Interviewer: The target is an archaeal thioredoxin family protein, with this sequence: MKNIVDIQAEDFDDEIKSNNPVVVEFWIKSCGNCKKFKPIYETLSEIFGGRLKFTRINMFESVKNLRLAEGLGVEETPTVKLFQKSKEIGEIVGFKRLEAATEEIKKIVKKSN

The starting nanobody, numbered sequentially along its chain, is: QVQLVETGGGLVQPGGSLRLSCTASGFTISDKPMTWYRQAPGKQRELVAVIDAATDKKNYTDSVRGRFTISRDNTKNMVYLQMNSLKPEDTAVYYCNVLFNKSWGQGTQVTVSS

Designer: The structures and outcomes here are a model's predictions, likely but never verified by measurement.

Interviewer: What happens when the binder's Ala54 goes to Ile and Asn59 to Ile in CDR2, with Phe100 to Trp in CDR3?

Designer: The combination is predicted to be neutral, so the parent sequence stays. Trp100 adds a hydrogen bond to the backbone of target Val74. Ile59 trades backbone hydrogen bonds for packing on target Phe60 and Val63, while Ile54 keeps target Ser30 but loses Lys29. Gains and losses may cancel.

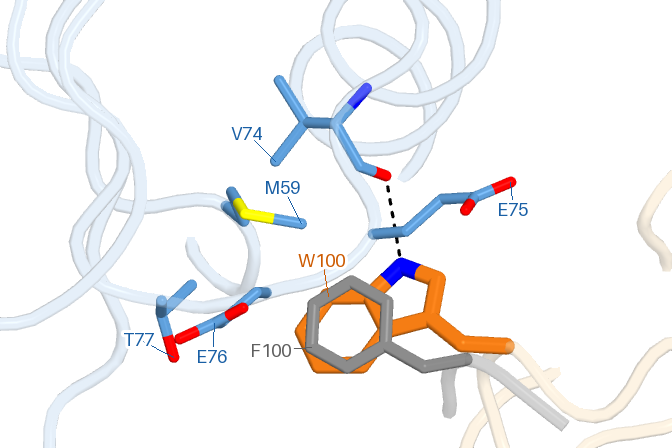
Phe100 to Trp near target Met59 and Val74 to Thr77, with the old side chain gray, the new one orange and target residues blue. The close-ups each come from a single predicted structure, whose polar contacts are dashed; the description keeps to bonds found in a majority of the models.

Interviewer: What about Ile51 to Asp, Asn59 to Lys and Leu99 to Gln?

Designer: This variant ranks far lower, with no reliable binding arrangement. All three original residues touch target Phe60, though Ile51 only grazes it. Charged and polar replacements may suit that aromatic ring poorly, but their effects can't be separated.

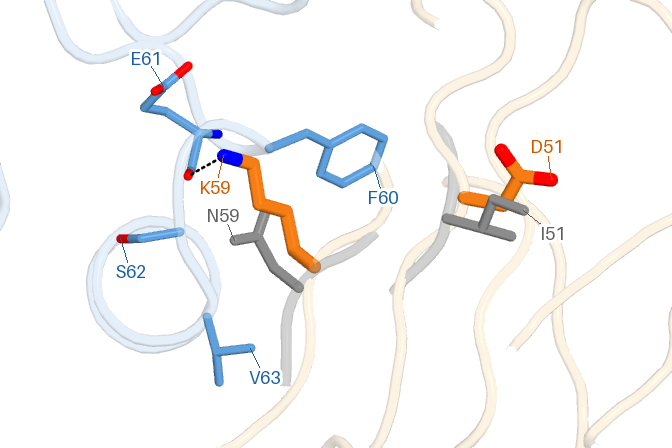
Asn59 to Lys and Ile51 to Asp, with target Phe60 through Val63.

Interviewer: And Pro33 to His in CDR1, with Ala54 to Ile and Phe100 to Trp?

Designer: Predicted affinity is higher, and all three mutations enter the parent sequence. His33 rests on target Phe60, as proline does, and Ile54 on Ser30. Trp100 reaches target Ile28 and bonds to the Val74 backbone, which phenylalanine's ring cannot do. Binder Asp52 gains a hydrogen bond to target Ser30, while binder Lys57 loses its salt bridge to Glu61. The credit belongs to the set.

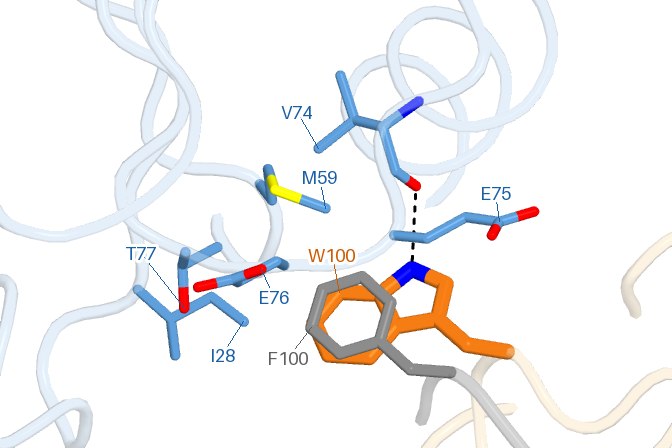
Phe100 to Trp among target Ile28, Met59 and Val74 to Thr77.

Interviewer: How does His33 to Phe compare with that parent sequence?

Designer: It ranks lower, although phenylalanine keeps target Phe60 and adds Ile28. The contacts don't explain the drop.

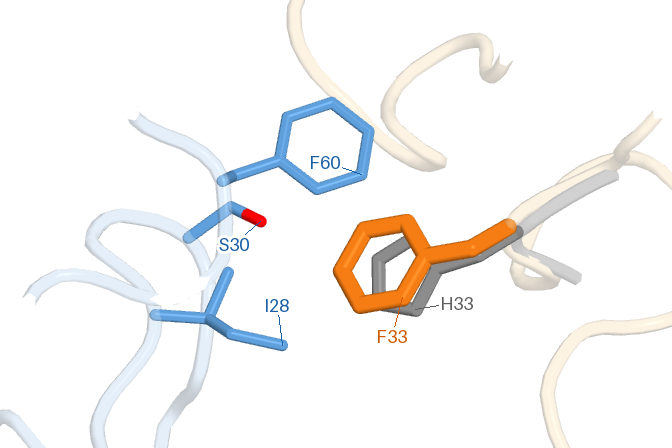
His33 to Phe beside target Ile28, Ser30 and Phe60.

Interviewer: What does Trp100 to Asn do?

Designer: It is computed to be strongly unfavorable, and the model cannot place the binder with confidence. Tryptophan spans target Ile28, Met59 and Glu75 to Thr77. Asparagine can donate a hydrogen bond but probably covers too little of that surface.

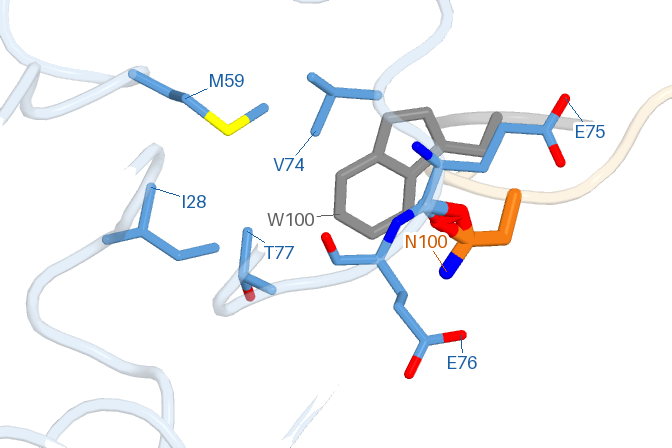
Trp100 to Asn, with target Ile28, Met59 and Val74 to Thr77.

Interviewer: And Asp52 to Trp, in CDR2?

Designer: Predicted affinity is much lower, and no dependable complex emerges. Aspartate accepts a hydrogen bond from target Ser30 while lying against Phe60. A bulky indole lacks that acceptor and may crowd the site.

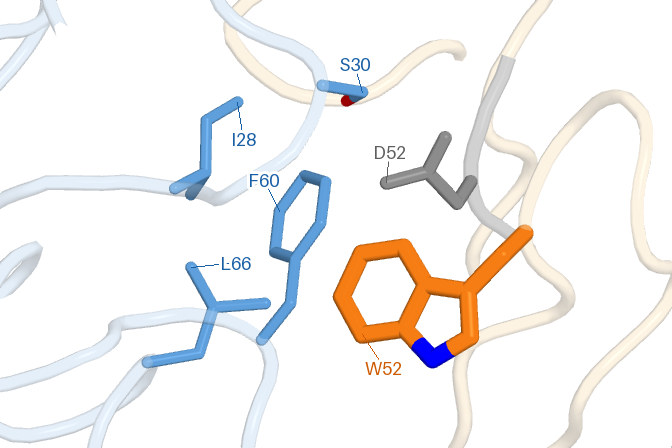
Asp52 to Trp near target Ser30 and Phe60.

Interviewer: How does Trp100 to His fare?

Designer: It ranks far lower, leaving the binder's placement uncertain. Histidine has an aromatic ring and an NH that might bond to target Val74, but it is smaller and more polar. That suggests a broad nonpolar face matters here.

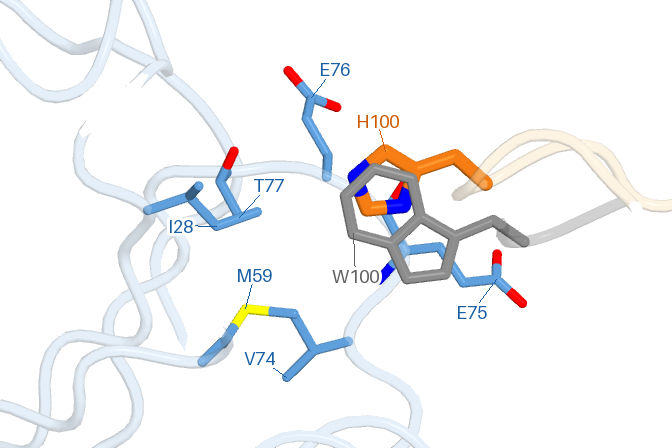
Trp100 to His, with target Ile28, Met59 and Val74 to Thr77.

Interviewer: What about Asn59 to Phe?

Designer: The modelled interaction gets weaker. Asparagine hydrogen-bonds to the backbone of target Phe60, whereas phenylalanine only leans on that residue. The ring seems to give up the bond without reaching any new neighbors.

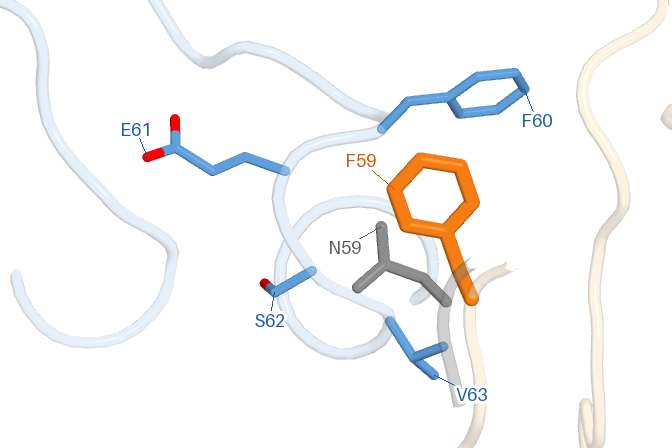
Asn59 to Phe alongside target Phe60 through Val63.

Interviewer: And Leu99 to His, in CDR3?

Designer: That is predicted to be severely deleterious, with no trustworthy binding geometry. Leucine nestles against target Phe60 and Leu66, a hydrophobic patch where a polar ring is probably costly to bury.

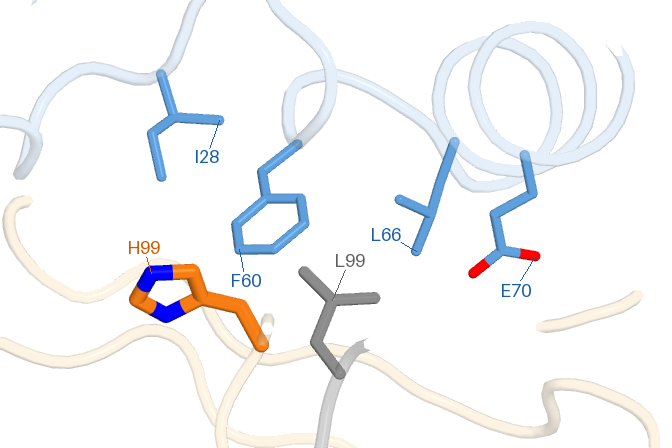
Leu99 to His near target Phe60, Leu66 and Glu70.

Interviewer: What comes of Ile54 to Pro?

Designer: Predicted affinity falls sharply. Isoleucine lies against target Ser30, which proline hardly reaches, though the backbone of binder Ala53 gains a hydrogen bond to it. Lost packing or proline's constraint on the loop could be responsible.

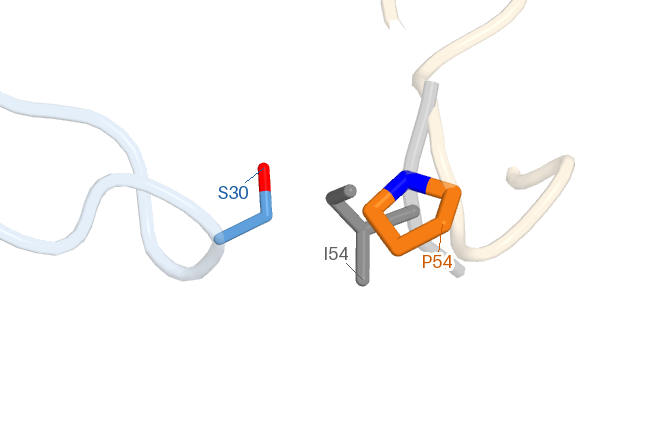
Ile54 to Pro beside target Ser30.

Interviewer: And Ile54 to Tyr?

Designer: It ranks about level, so isoleucine stays. Tyrosine makes the same contact with target Ser30, suggesting there is room for a ring but little to gain from one.

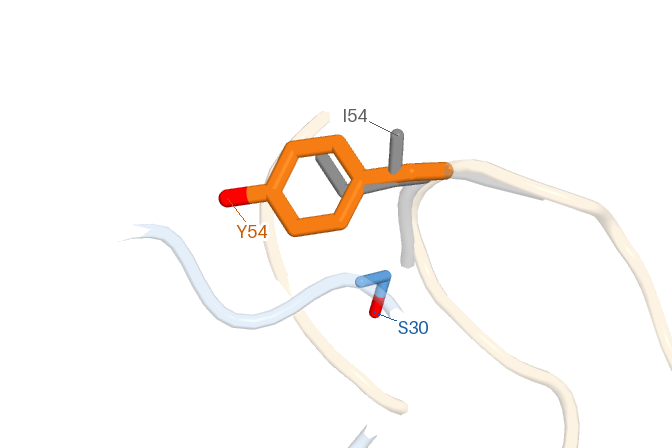
Ile54 to Tyr beside target Ser30.

Interviewer: What about His33 to Ala, Ile54 to Leu and Lys57 to Met together?

Designer: The modelled interaction gets much weaker. Ala33 still touches target Phe60, Leu54 still meets Ser30, and Met57 sits closer against Phe60 than lysine does. Those contacts don't account for the loss. Alanine may cover Phe60 too thinly, but this variant doesn't isolate it.

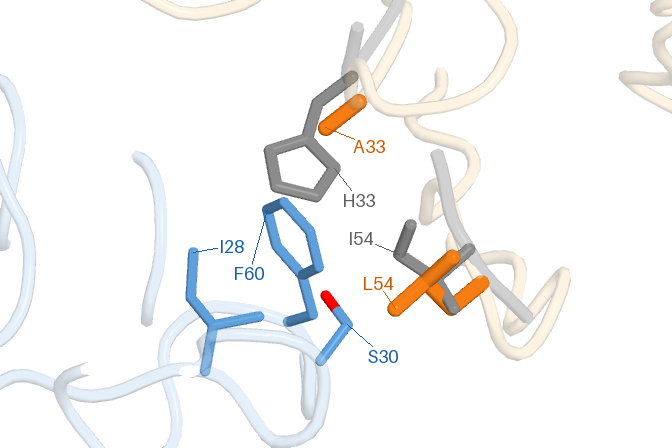
His33 to Ala and Ile54 to Leu, with target Ile28, Ser30 and Phe60.

Interviewer: And Val50 to Thr, Asp52 to Glu and Ile54 to Phe, all in CDR2?

Designer: Predicted affinity is essentially unchanged, and none is carried forward. The longer Glu52 bonds to both the side chain and backbone of target Ser30 and reaches Ile28, while Phe54 keeps the Ser30 contact. Meanwhile Thr50 loses target Leu66, and binder Trp100 loses Met59. These shifts may offset one another.

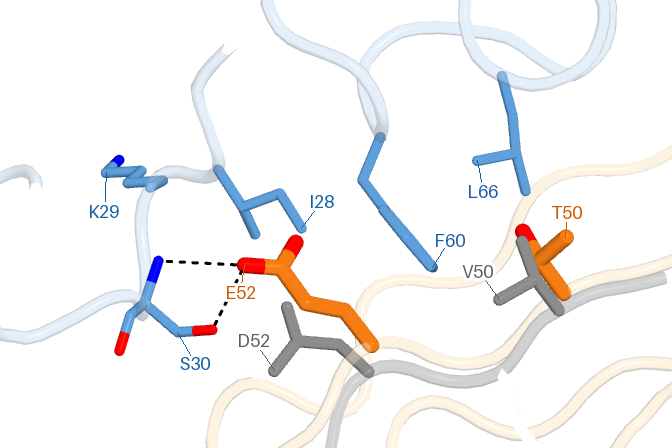
Asp52 to Glu and Val50 to Thr, with target Ile28, Ser30, Phe60 and Leu66.

Interviewer: What does Asp52 to Asn give?

Designer: It is computed to be highly unfavorable, and the model finds no convincing complex. Asparagine is nearly aspartate's size but uncharged. Since glutamate is tolerated in combination and tryptophan is not, I infer that the site by target Ser30 prefers a carboxylate, a strong hydrogen-bond acceptor.

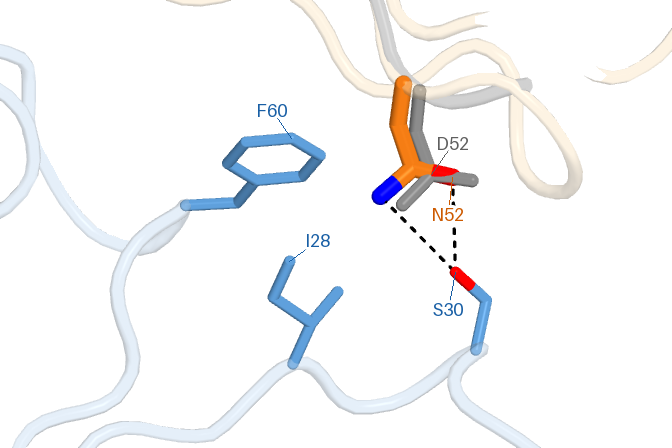
Asp52 to Asn near target Ile28, Ser30 and Phe60.

Interviewer: And Lys58 to Thr, in CDR2?

Designer: It ranks higher, and Thr58 joins the parent sequence. Neither residue touches the target consistently, so contacts offer no explanation. Threonine favors beta strands and might steady this stretch, but that is a guess.

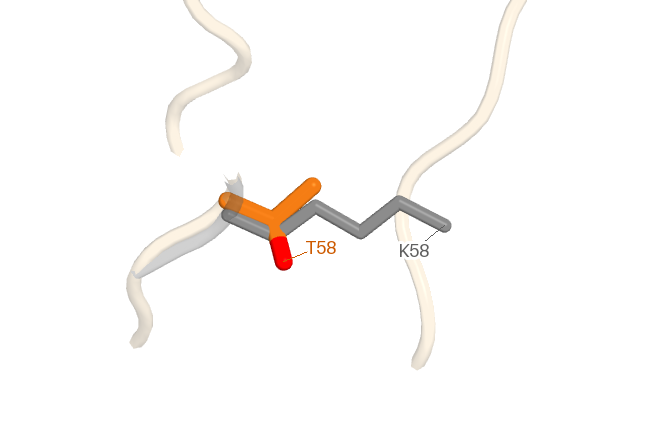
Lys58 to Thr, with no target residue close enough to be drawn.

Interviewer: How about Leu99 to Tyr, Trp100 to Tyr and Lys102 to Ile, all in CDR3?

Designer: Together they are predicted to be very deleterious, with no credible placement. They replace the leucine against target Phe60 and Leu66, the indole bonded to Val74, and the lysine forming a salt bridge with Glu75. Any or all could matter.

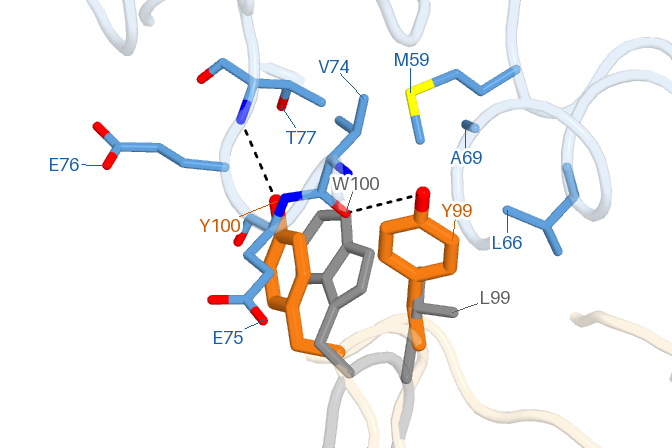
Trp100 to Tyr and Leu99 to Tyr, with target Met59, Leu66 and Val74 to Thr77.

Interviewer: What does Asn59 to Ile do by itself?

Designer: The modelled interaction gets stronger, and Ile59 enters the parent sequence. Here asparagine bonds to the backbone of target Phe60 and Glu61 and touches Ser62. Isoleucine instead packs across Phe60, Ser62 and Val63, while binder Lys57 takes up a bond to the Phe60 backbone. Its branched shape apparently fits where phenylalanine's does not. The same mutation is part of the neutral first variant, so accompanying residues may matter.

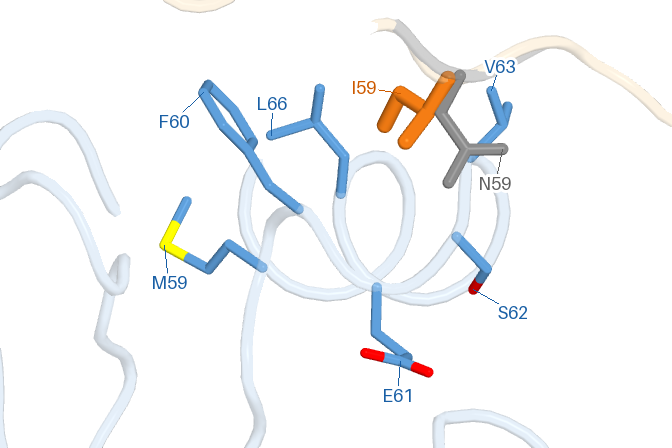
Asn59 to Ile alongside target Phe60, Ser62 and Val63.

Interviewer: And His33 to Asn?

Designer: Predicted affinity is lower, even though asparagine still meets target Phe60 and binder Trp100 gains a hydrogen bond to Glu70. With phenylalanine also ranking lower, histidine's combination of ring and polarity may be what suits this spot.

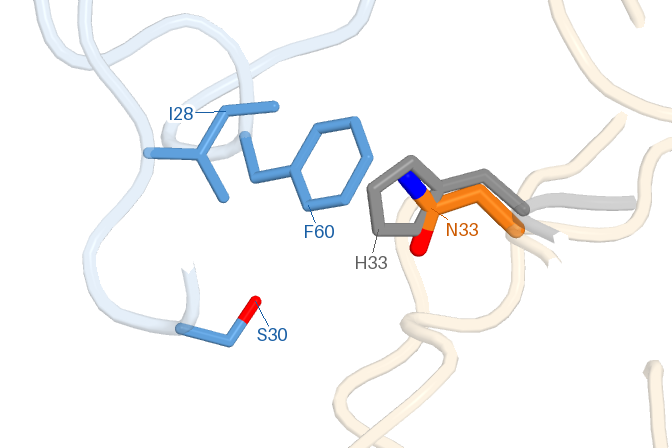
His33 to Asn beside target Ile28, Ser30 and Phe60.

Interviewer: What about Thr55 to Asp, in CDR2?

Designer: It is predicted to be neutral, so threonine stays. Both residues merely brush target Ser30, as expected of a peripheral position. Binder Lys57 swaps its bond to the Phe60 backbone for packing on that residue.

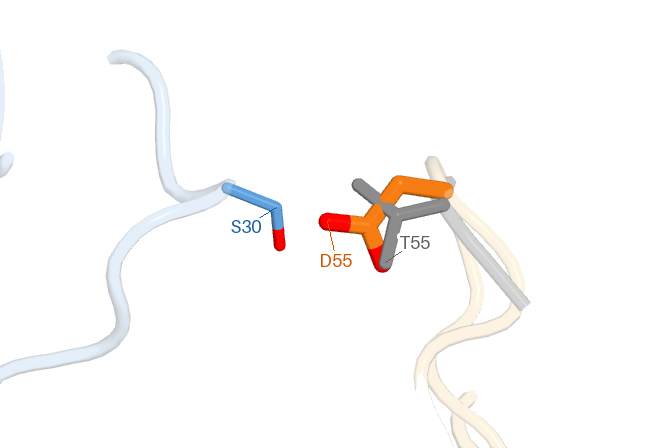
Thr55 to Asp near target Ser30.

Interviewer: Which design comes out best overall?

Designer: The one carrying Pro33 to His, Ala54 to Ile, Lys58 to Thr, Asn59 to Ile and Phe100 to Trp. It ranks far higher than the start, and its interface is predicted with confidence.

Its sequence is: QVQLVETGGGLVQPGGSLRLSCTASGFTISDKHMTWYRQAPGKQRELVAVIDAITDKTIYTDSVRGRFTISRDNTKNMVYLQMNSLKPEDTAVYYCNVLWNKSWGQGTQVTVSS

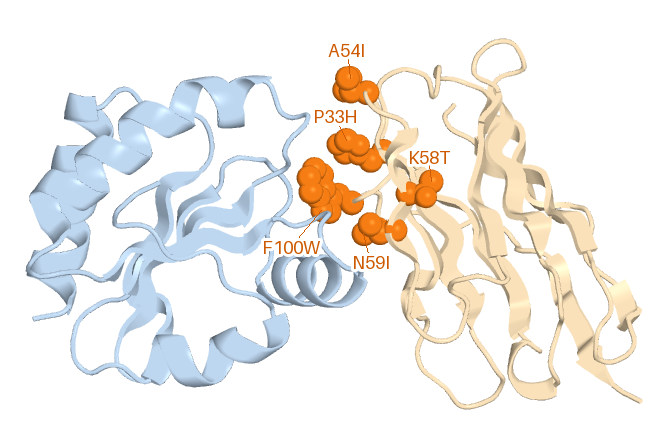
The whole final complex, with the target pale blue, the binder pale orange and side chains that differ from the start as orange spheres.

Interviewer: What does this target want from a binder?

Designer: The predictions favor enclosing target Phe60, with binder His33 and Val50 against it, Leu99 bridging it to Leu66, and Ile59 extending toward Val63. They favor a large aromatic donor, Trp100, lying across target Met59, Glu70, Glu75 and Glu76 and bonding to the Val74 backbone. Target Ser30 appears to want a carboxylate at binder position 52 and packing from position 54, where isoleucine and tyrosine rank alike. Threonine is favored over lysine at 58, away from the interface.

The modelled complex also keeps binder Lys102 paired with target Glu75, framework Tyr37 bonded to Glu70, and framework Leu47 against Val63 and Leu66, though none is tested alone.

The predictions disfavor small polar residues at binder position 100, histidine at 99, losing the charge at 52, proline at 54, phenylalanine at 59, and either phenylalanine or asparagine at 33.